Q: The target is L-2,4-diaminobutyric acid acetyltransferase from Nocardia farcinica.

Target sequence: MSLQTLSTPTAEPVEEPRPVEAPWQVSDRIGTALLRAPQLGDAAEIWRIAKDSRVLDTNSSYAYLLWCRDFPGTTVVAEVDGRAVGFVIGYLRPESPDTVFVWQVAVSPTERGRGTGTALIQKLLDRVAPHGVTALETTISPDNPASIAMFAAVARRRGAQLTKQPLFDAGVFPDEHAPEDLYRIAPIAQEIR

Starting minibinder: DFFAYLEGLNPEEALEFMEEAVERLEEILDEMEEALEEGDDELFNELIGEFEEVDQHFAAVRFLNEPTPEINALYAQANEAYARFEELLARR

Modelled complex:
């Protein structure tokens, strides 16, 4: 299996129509934040949120531009007053496309404590469900307990199991880096009835 | 930090924490319903955050501990609390 469905943004014209956006609904909000698809202009704000988090690896700003353009189906932005205050980015695993991998999720300091992080992950899962996604994976360092708690809550809300296993020991990184454990939420079922 | 505290709970302390968390979730939901009926949007939004925090702590402690019939009963109550939370959000 290859990454063809999630890669190669420059080689393939994106036909799409923008996703057909449903009319604005209350369920697309949490508190004052609107949860929406990314726009290219979000990349700078997303990059700043990741940089200011202190716990996420900061990618080049170029990576966030590519995600906003080429992975809108697995990217969700939280917006307050026209500005991005949180995001989730990920991709469908090429060799297991029933699994969405969450690469990063972060919320700006001024938005923290409002439930926006879990809401971003929940919105992502809703957006990918039509593609047959039944599992979520992410990596979490042991020194990021807020993420562990957030994903544990998502698993419970979905009636799924959360499992943990080692994935990347600190020693496989060429720089100083905490280990990254693999967390998996599965099976993710649709609402009964 | 607080997560290290949660990791240090023995099984009896974890059960007590989870019992108190469920009770707090239900109290928050009552306050959210009152705020909704009074049109107090600012309080309602603050209570969303409080509910989320307590719910995440509950889920973390549940993840860290072996299931027992008592814990499974609390888990079911937390699921009902979350369903009520979603209902209140939808009314807003």
């Amino acid at each position: 299996m290859s990454l063809q469905t999630l890669s190669t943004p420059t080689a393939e014209p994106v036909e799409e129509p923008r996703p057909v956006e449903a009319p604005w609904q209350v369920s697309d909000r949490i508190g004052t934040a609107l949860l929406r698809a990314p726009q290219l202009g979000d990349a700078a704000e997303i990059w700043r949120i990741a940089k200011d988090s202190r716990v996420l690896d900061t990618n080049s700003s170029y990576a966030y531009l590519l995600w906003c353009r080429d992975f809108p189906g697995t990217t969700v932005v939280a917006e307050v007053d026209g500005r991005a205050v949180g995001f989730v980015i990920g991709y469908l695993r090429p060799e297991s496309p029933d699994t969405v991998f969450v690469w990063q999720v972060a919320v700006s300091p001024t938005e923290r404590g409002r439930g926006t992080g879990t809401a971003l992950i929940q919105k992502l899962l809703d957006r990918v469900a039509p593609h047959g996604v039944t599992a979520l994976e992410t990596t979490i360092s042991p020194d990021n307990p807020a993420s562990i708690a957030m994903f544990a809550a998502v698993a419970r809300r979905r009636g799924a199991q959360l499992t943990k296993q080692p994935l990347f020991d600190a020693g496989v990184f060429p720089d100083e880096h905490a280990p990254e454990d693999l967390y998996r939420i599965a099976p993710i079922a649709q609402e009964i009835r | 930090d607080f997560f290290a505290y949660l990791e240090g709970l023995n099984p009896e302390e974890a059960l007590e924490f989870m019992e108190e968390a469920v009770e707090r979730l239900e109290e928050i939901l009552d306050e959210m319903e009152e705020a909704l009926e009074e049109g107090d949007d600012e309080l309602f939004n603050e209570l969303i955050g409080e509910f989320e925090e307590v719910d995440q702590h509950f889920a973390a402690v549940r993840f860290l501990n072996e299931p027992t019939p008592e814990i499974n009963a609390l888990y079911a109550q937390a699921n009902e609390a979350y369903a009520r939370f979603e209902e209140l959000l939808a009314r807003r």

A: All structures here are computed, so every effect on binding is a prediction rather than a measurement.

Q: Is the binder variant E52D/Y75K better, worse or a tie against the start?

A: Far better, by prediction, and it becomes the baseline. On binder helix 3, D52 keeps the glutamate's hydrogen bond to target T118, salt bridge with R157 and contact with G115, while the shorter side chain also nestles against T118. On helix 4, Y75 rests against target R156, whereas K75 has no steady partner. The shorter acid may fit more snugly, but the mutations come together, so neither can take the credit alone.

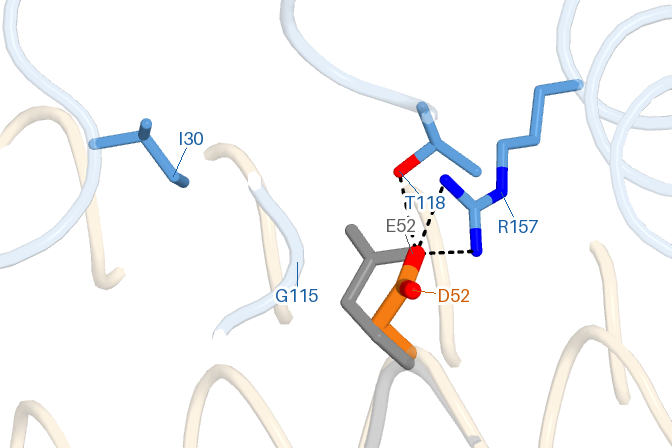
E52D beside target I30, G115, T118 and R157, with the old side chain gray, the new one orange and target residues blue. Each close-up shows one of several predicted models, with close polar atoms joined by dashes; the text counts only contacts that most of the models share.

Q: How would I48T/F58Y change the binder's engagement with the target?

A: Predicted engagement is about the same, so the baseline stays. Both positions are on helix 3. T48 touches target I30 as the isoleucine does, and Y58 lies against target R156 like the phenylalanine. Both contacts seem to tolerate a more polar side chain.

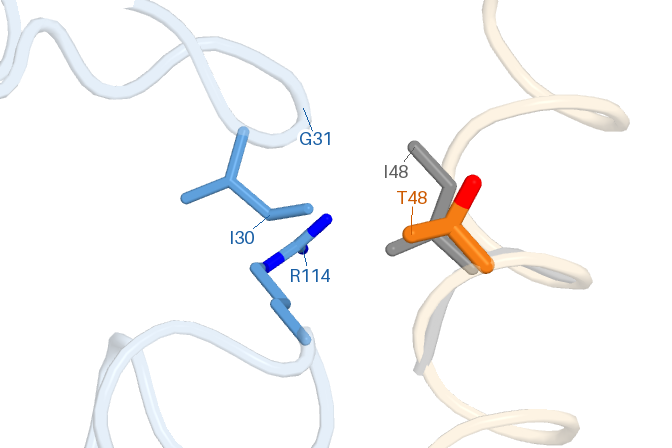
I48T with target I30, G31 and R114.

Q: Would you classify binding with G49S as increased, decreased or unchanged?

A: Sharply decreased in the prediction, so G49 stays. This helix 3 glycine just grazes the target loop of G113, R114 and G115, and with serine the binder cannot be placed reliably. Having no side chain probably lets the helix approach the loop closely.

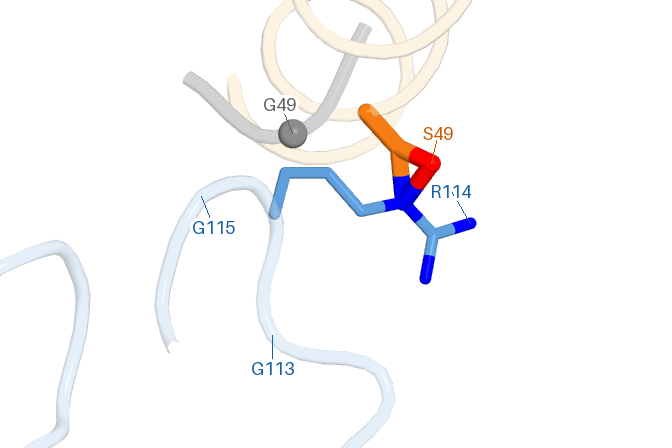
G49S with target G113, R114 and G115.

Q: What is the expected outcome of L89R relative to the baseline?

A: Likely improved, and L89R is carried forward. On helix 4, leucine only brushes target I30, while arginine hydrogen-bonds to the backbone of target R29. A long side chain tipped with hydrogen-bond donors can engage that loop in a way leucine cannot, which may explain the gain.

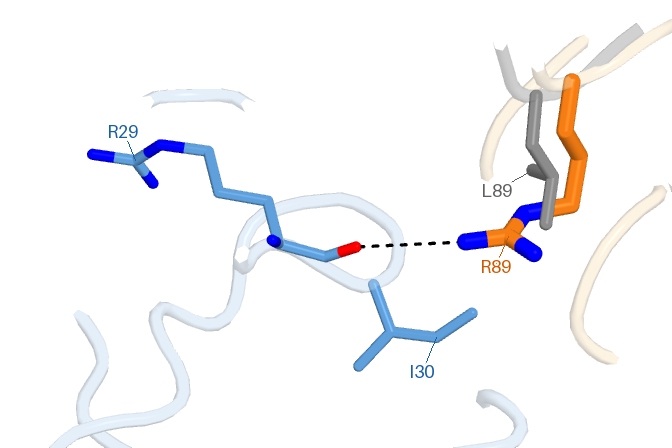
L89R with target R29 and I30.

Q: True or false: G49Y would cost the binder some of its binding.

A: True, the predicted loss is large, and the baseline stands. Glycine's light contact with target G113 through G115 gives way to an uncertain binding arrangement. Serine and tyrosine both fare badly despite their different sizes, suggesting that there is hardly any room here.

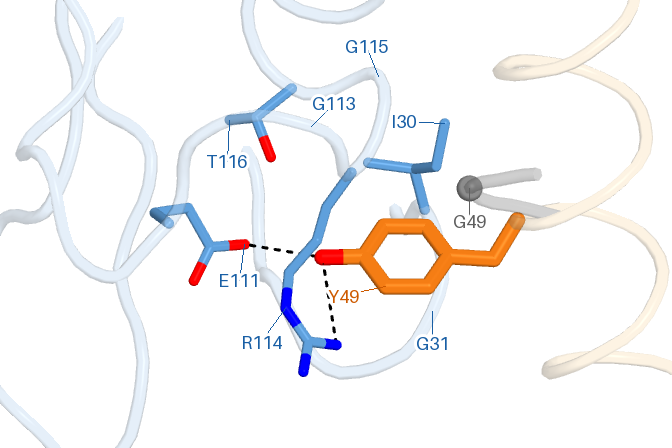
G49Y with target I30, G31, E111 and G113 through T116.

Q: Should I worry about binding with A78E?

A: Yes, it is predicted to worsen greatly, so A78 stays. This helix 4 alanine hydrogen-bonds to target R156 through its backbone. An acid near an arginine sounds attractive, yet the variant has no dependable placement on the target. The larger side chain may crowd R156, though the contacts cannot establish that.

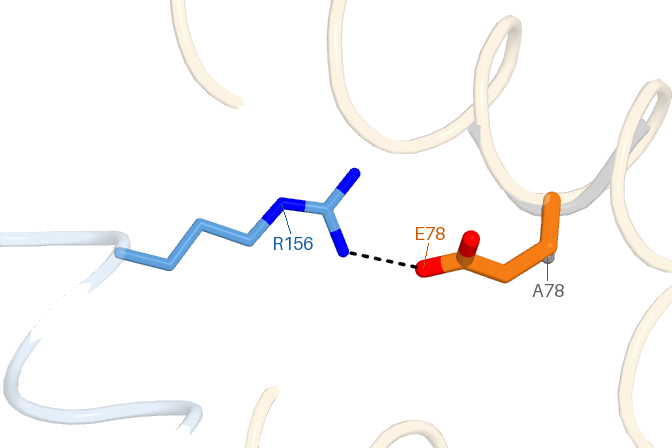
A78E with target R156, the old binder laid onto the new pose.

Q: Better, worse or tie for Q56A/R62Y?

A: A predicted tie, and neither is kept. On helix 3, Q56 touches target T118, A149, M150 and A153, while alanine reaches only A149. R62Y removes a positive charge near target R156, along with the contact there. Elsewhere, binder D1 picks up target S2 and L3, while binder F3 and D52 lose some packing. Relief of repulsion might offset the lost contacts, but the effects cannot be separated.

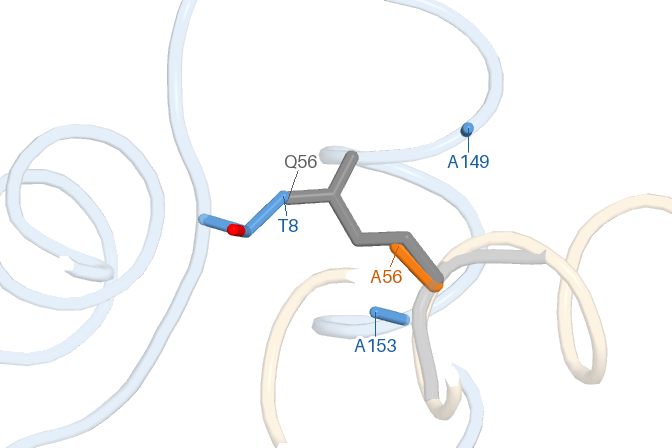
Q56A with target T8, A149 and A153, the old binder laid onto the new pose.

Q: How would Y82W affect engagement?

A: It leaves modeled engagement about unchanged, and Y82 stays. Either ring on helix 4 lies against target R157, as suits an aromatic face beside an arginine. New contacts appear from binder N45, K75 and R89 to target P9, R156 and V26, respectively, without evident benefit.

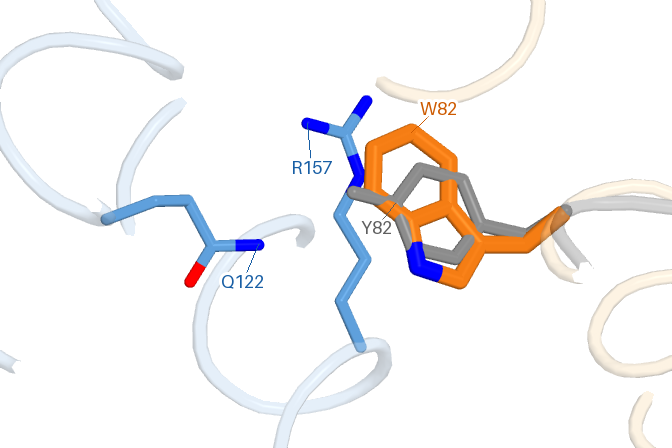
Y82W with target Q122 and R157, the old binder laid onto the new pose.

Q: Is binding increased, decreased or unchanged with G49A/N79D?

A: Greatly decreased, as computed, so the pair is dropped. A49 presses against target R114, where glycine only skims the loop. On helix 4, D79 turns the asparagine's hydrogen bond with target R156 into a salt bridge, and binder K75 also meets R156. These apparent gains do not explain the result. The other substitutions at 49 cast suspicion on the added methyl group, but this pair does not isolate it.

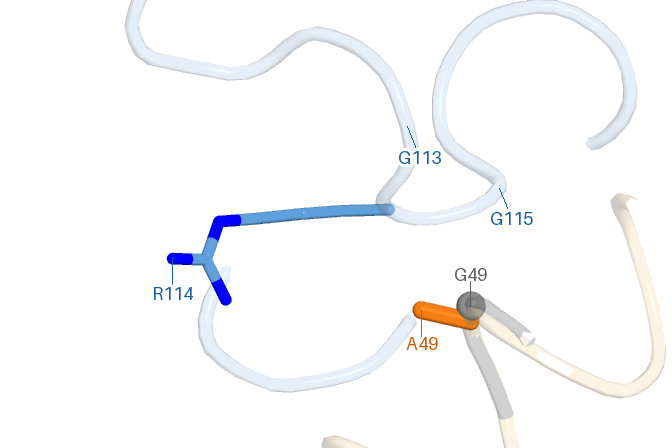
G49A with target G113, R114 and G115.

Q: What outcome is expected for D52T/Q56F?

A: Likely much impaired, and the baseline holds. Binder D52 ties into target G115, T118 and R157, and Q56 fits against T118, A149, M150 and A153. With both replaced, the model finds no convincing way to seat the binder. Threonine lacks the charge for a salt bridge, and phenylalanine may be too bulky, so either or both could be responsible.

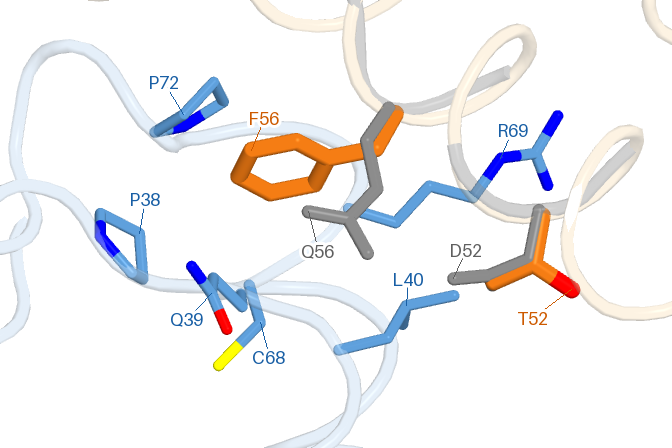
D52T/Q56F with target P38, Q39, L40, C68, R69 and P72, the old binder laid onto the new pose.

Q: True or false: F58D would cost some binding.

A: False, predicted binding is retained, and the baseline is unchanged. F58 makes only glancing contact with target R156 here, and aspartate finds no lasting partner despite its complementary charge. Binder K75 and R89 gain contacts with target R156 and I30, respectively. The ring at 58 appears to contribute little.

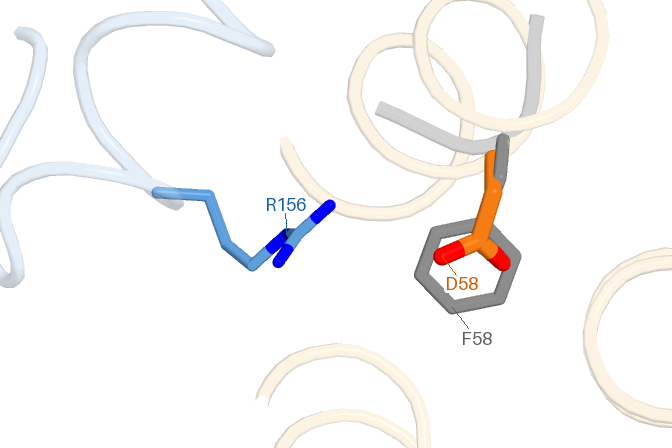
F58D with target R156.

Q: Should I worry about binding with K75A?

A: No, it is predicted to improve slightly, and A75 joins the baseline. Both side chains scarcely reach target R156, while binder R89 gains packing against target I30. Removing a positive charge near R156 may help, but the local contacts offer no clear explanation.

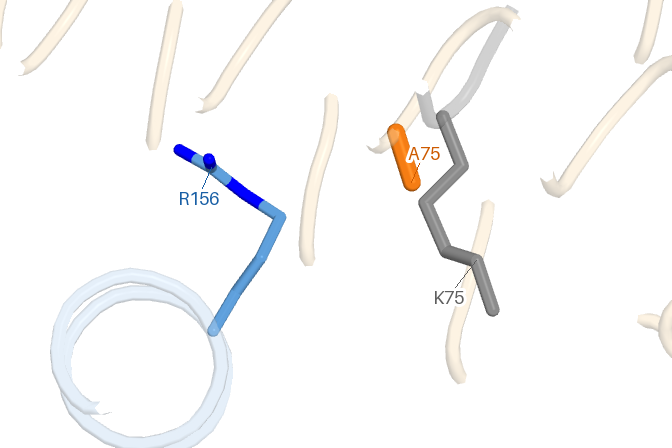
K75A with target R156.

Q: How would you tag N79Y: better, worse or tie?

A: Slightly worse in the prediction, so N79 stays. Its hydrogen bond to target R156 is traded for faint contacts with R156, R157 and R193. Binder E7 and Q56 gain some packing, but R89 loses target I30, and binder R62 sits near the like-charged R156. A compact hydrogen-bond acceptor seems to suit position 79 better than a large ring.

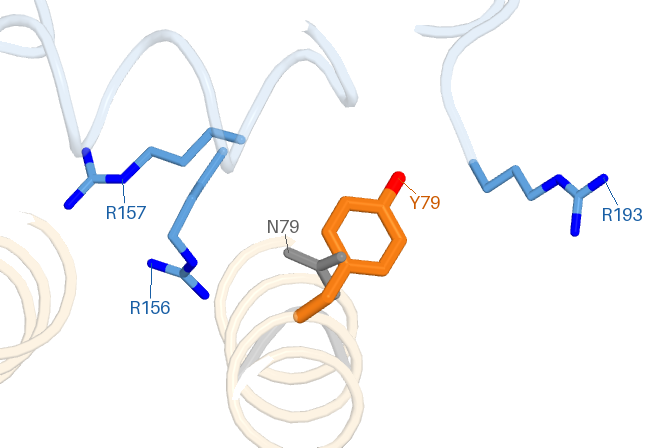
N79Y with target R156, R157 and R193.

Q: What would F3T/R89V do to engagement?

A: It is expected to stay about level, and neither mutation is kept. On helix 1, F3 covers target P145, A146 and A149, whereas threonine touches only P145. V89 gives up the arginine's contacts with target R29 and I30. Binder Q56 gains a hydrogen bond to the backbone of target M150 and packing on A153, while Y82 loses its bond to target Q122. Small adjustments may compensate for the losses.

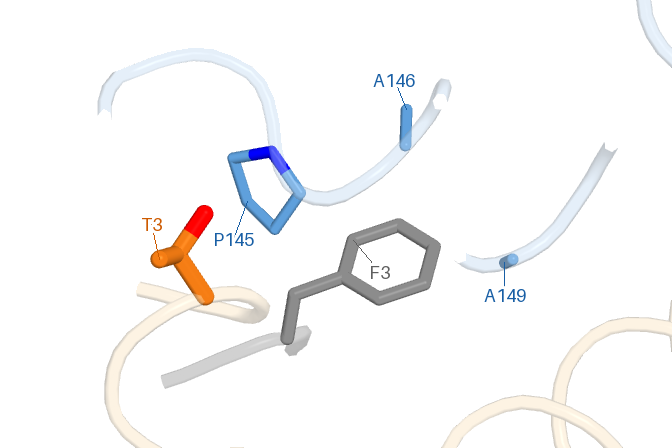
F3T with target P145, A146 and A149.

Q: Does F3S/R89I leave binding increased, decreased or unchanged?

A: Essentially unchanged, as modeled, so the baseline remains. S3 touches target P145 and A146 but not A149, and I89 has no stable contact. Binder E7 and Q56 gain packing, while F58 loses target R156 and Y82 again loses its bond to Q122. Both paired variants suggest that F3 and R89 are replaceable, despite the earlier gain from L89R.

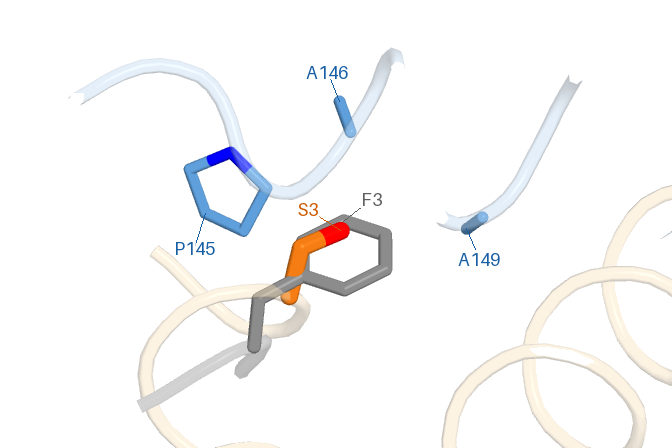
F3S with target P145, A146 and A149.

Q: What is the expected result of D52L/Y82S against the baseline?

A: Likely severely impaired, and the pair is set aside. L52 touches target I30 instead of engaging G115, T118 and R157. S82 hydrogen-bonds to target R156, giving up the tyrosine's contacts with Q122 and R157. Binder D55 also loses its salt bridge to R157, and Q56 and R89 each lose a contact. New interactions, including a salt bridge from binder E46 to target R114, do not make up for this. Stripping R157 of its partners is a plausible cause, though neither mutation is isolated.

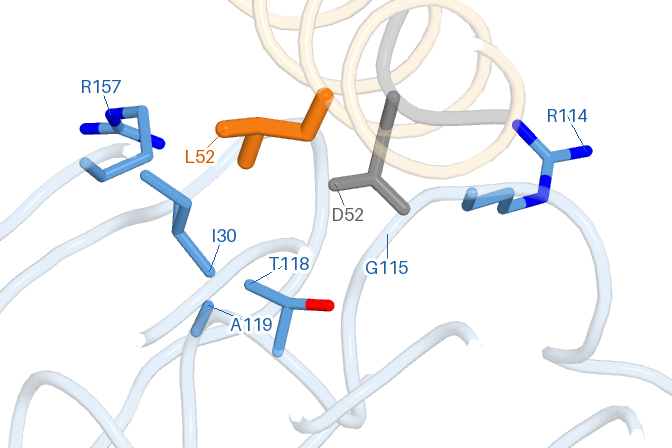
D52L with target I30, R114, G115, T118, A119 and R157.

Q: True or false: N79D alone would cost some binding.

A: False, computed binding is about the same, and N79 stays. Aspartate replaces the hydrogen bond to target R156 with a salt bridge, but binder D55 loses its own bridge to that arginine, so the acids may compete. Binder F3 also shifts from target A146 and A149 to I148. This tie points to G49A as the damaging half of G49A/N79D, although the baseline now also carries K75A.

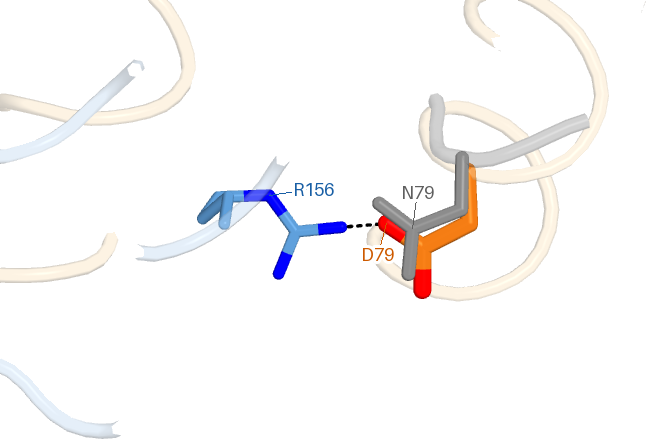
N79D with target R156.

Q: Which design ranks best overall?

A: The one carrying E52D/Y75A/L89R, which is predicted to bind far better than the start and has a confidently modeled interface.

Its sequence: DFFAYLEGLNPEEALEFMEEAVERLEEILDEMEEALEEGDDELFNELIGEFDEVDQHFAAVRFLNEPTPEINALAAQANEAYARFEELRARR

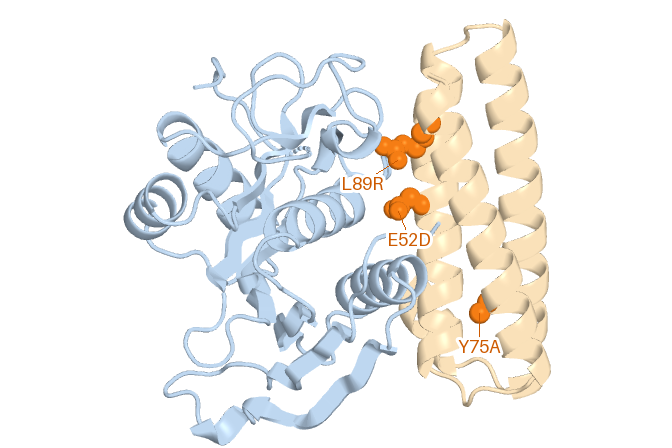
The whole final complex, with the target pale blue, the binder pale orange and the side chains of E52D/Y75A/L89R as orange spheres.

Q: What does this target want from a binder?

A: The predictions favor acids and hydrogen-bonding groups arranged around target R156 and R157. On the binder, that means a short acid at 52 reaching T118 and R157, D55 bridging both arginines, asparagine or aspartate at 79, and an aromatic ring at 82. Binder Q56, A59 and A60 pack along the target helix around A149, and F63 meets target I148, L162 and Y183, although none of these four is varied alone. Alanine is slightly preferred to lysine at 75, and arginine is preferred to leucine at 89, while positions 3, 48 and 58 appear tolerant.

The predictions also favor keeping glycine at 49, against the target's G113 to G115 loop, and alanine at 78. They argue against adding a side chain at 49, putting glutamate at 78, or replacing D52 together with Q56 or Y82.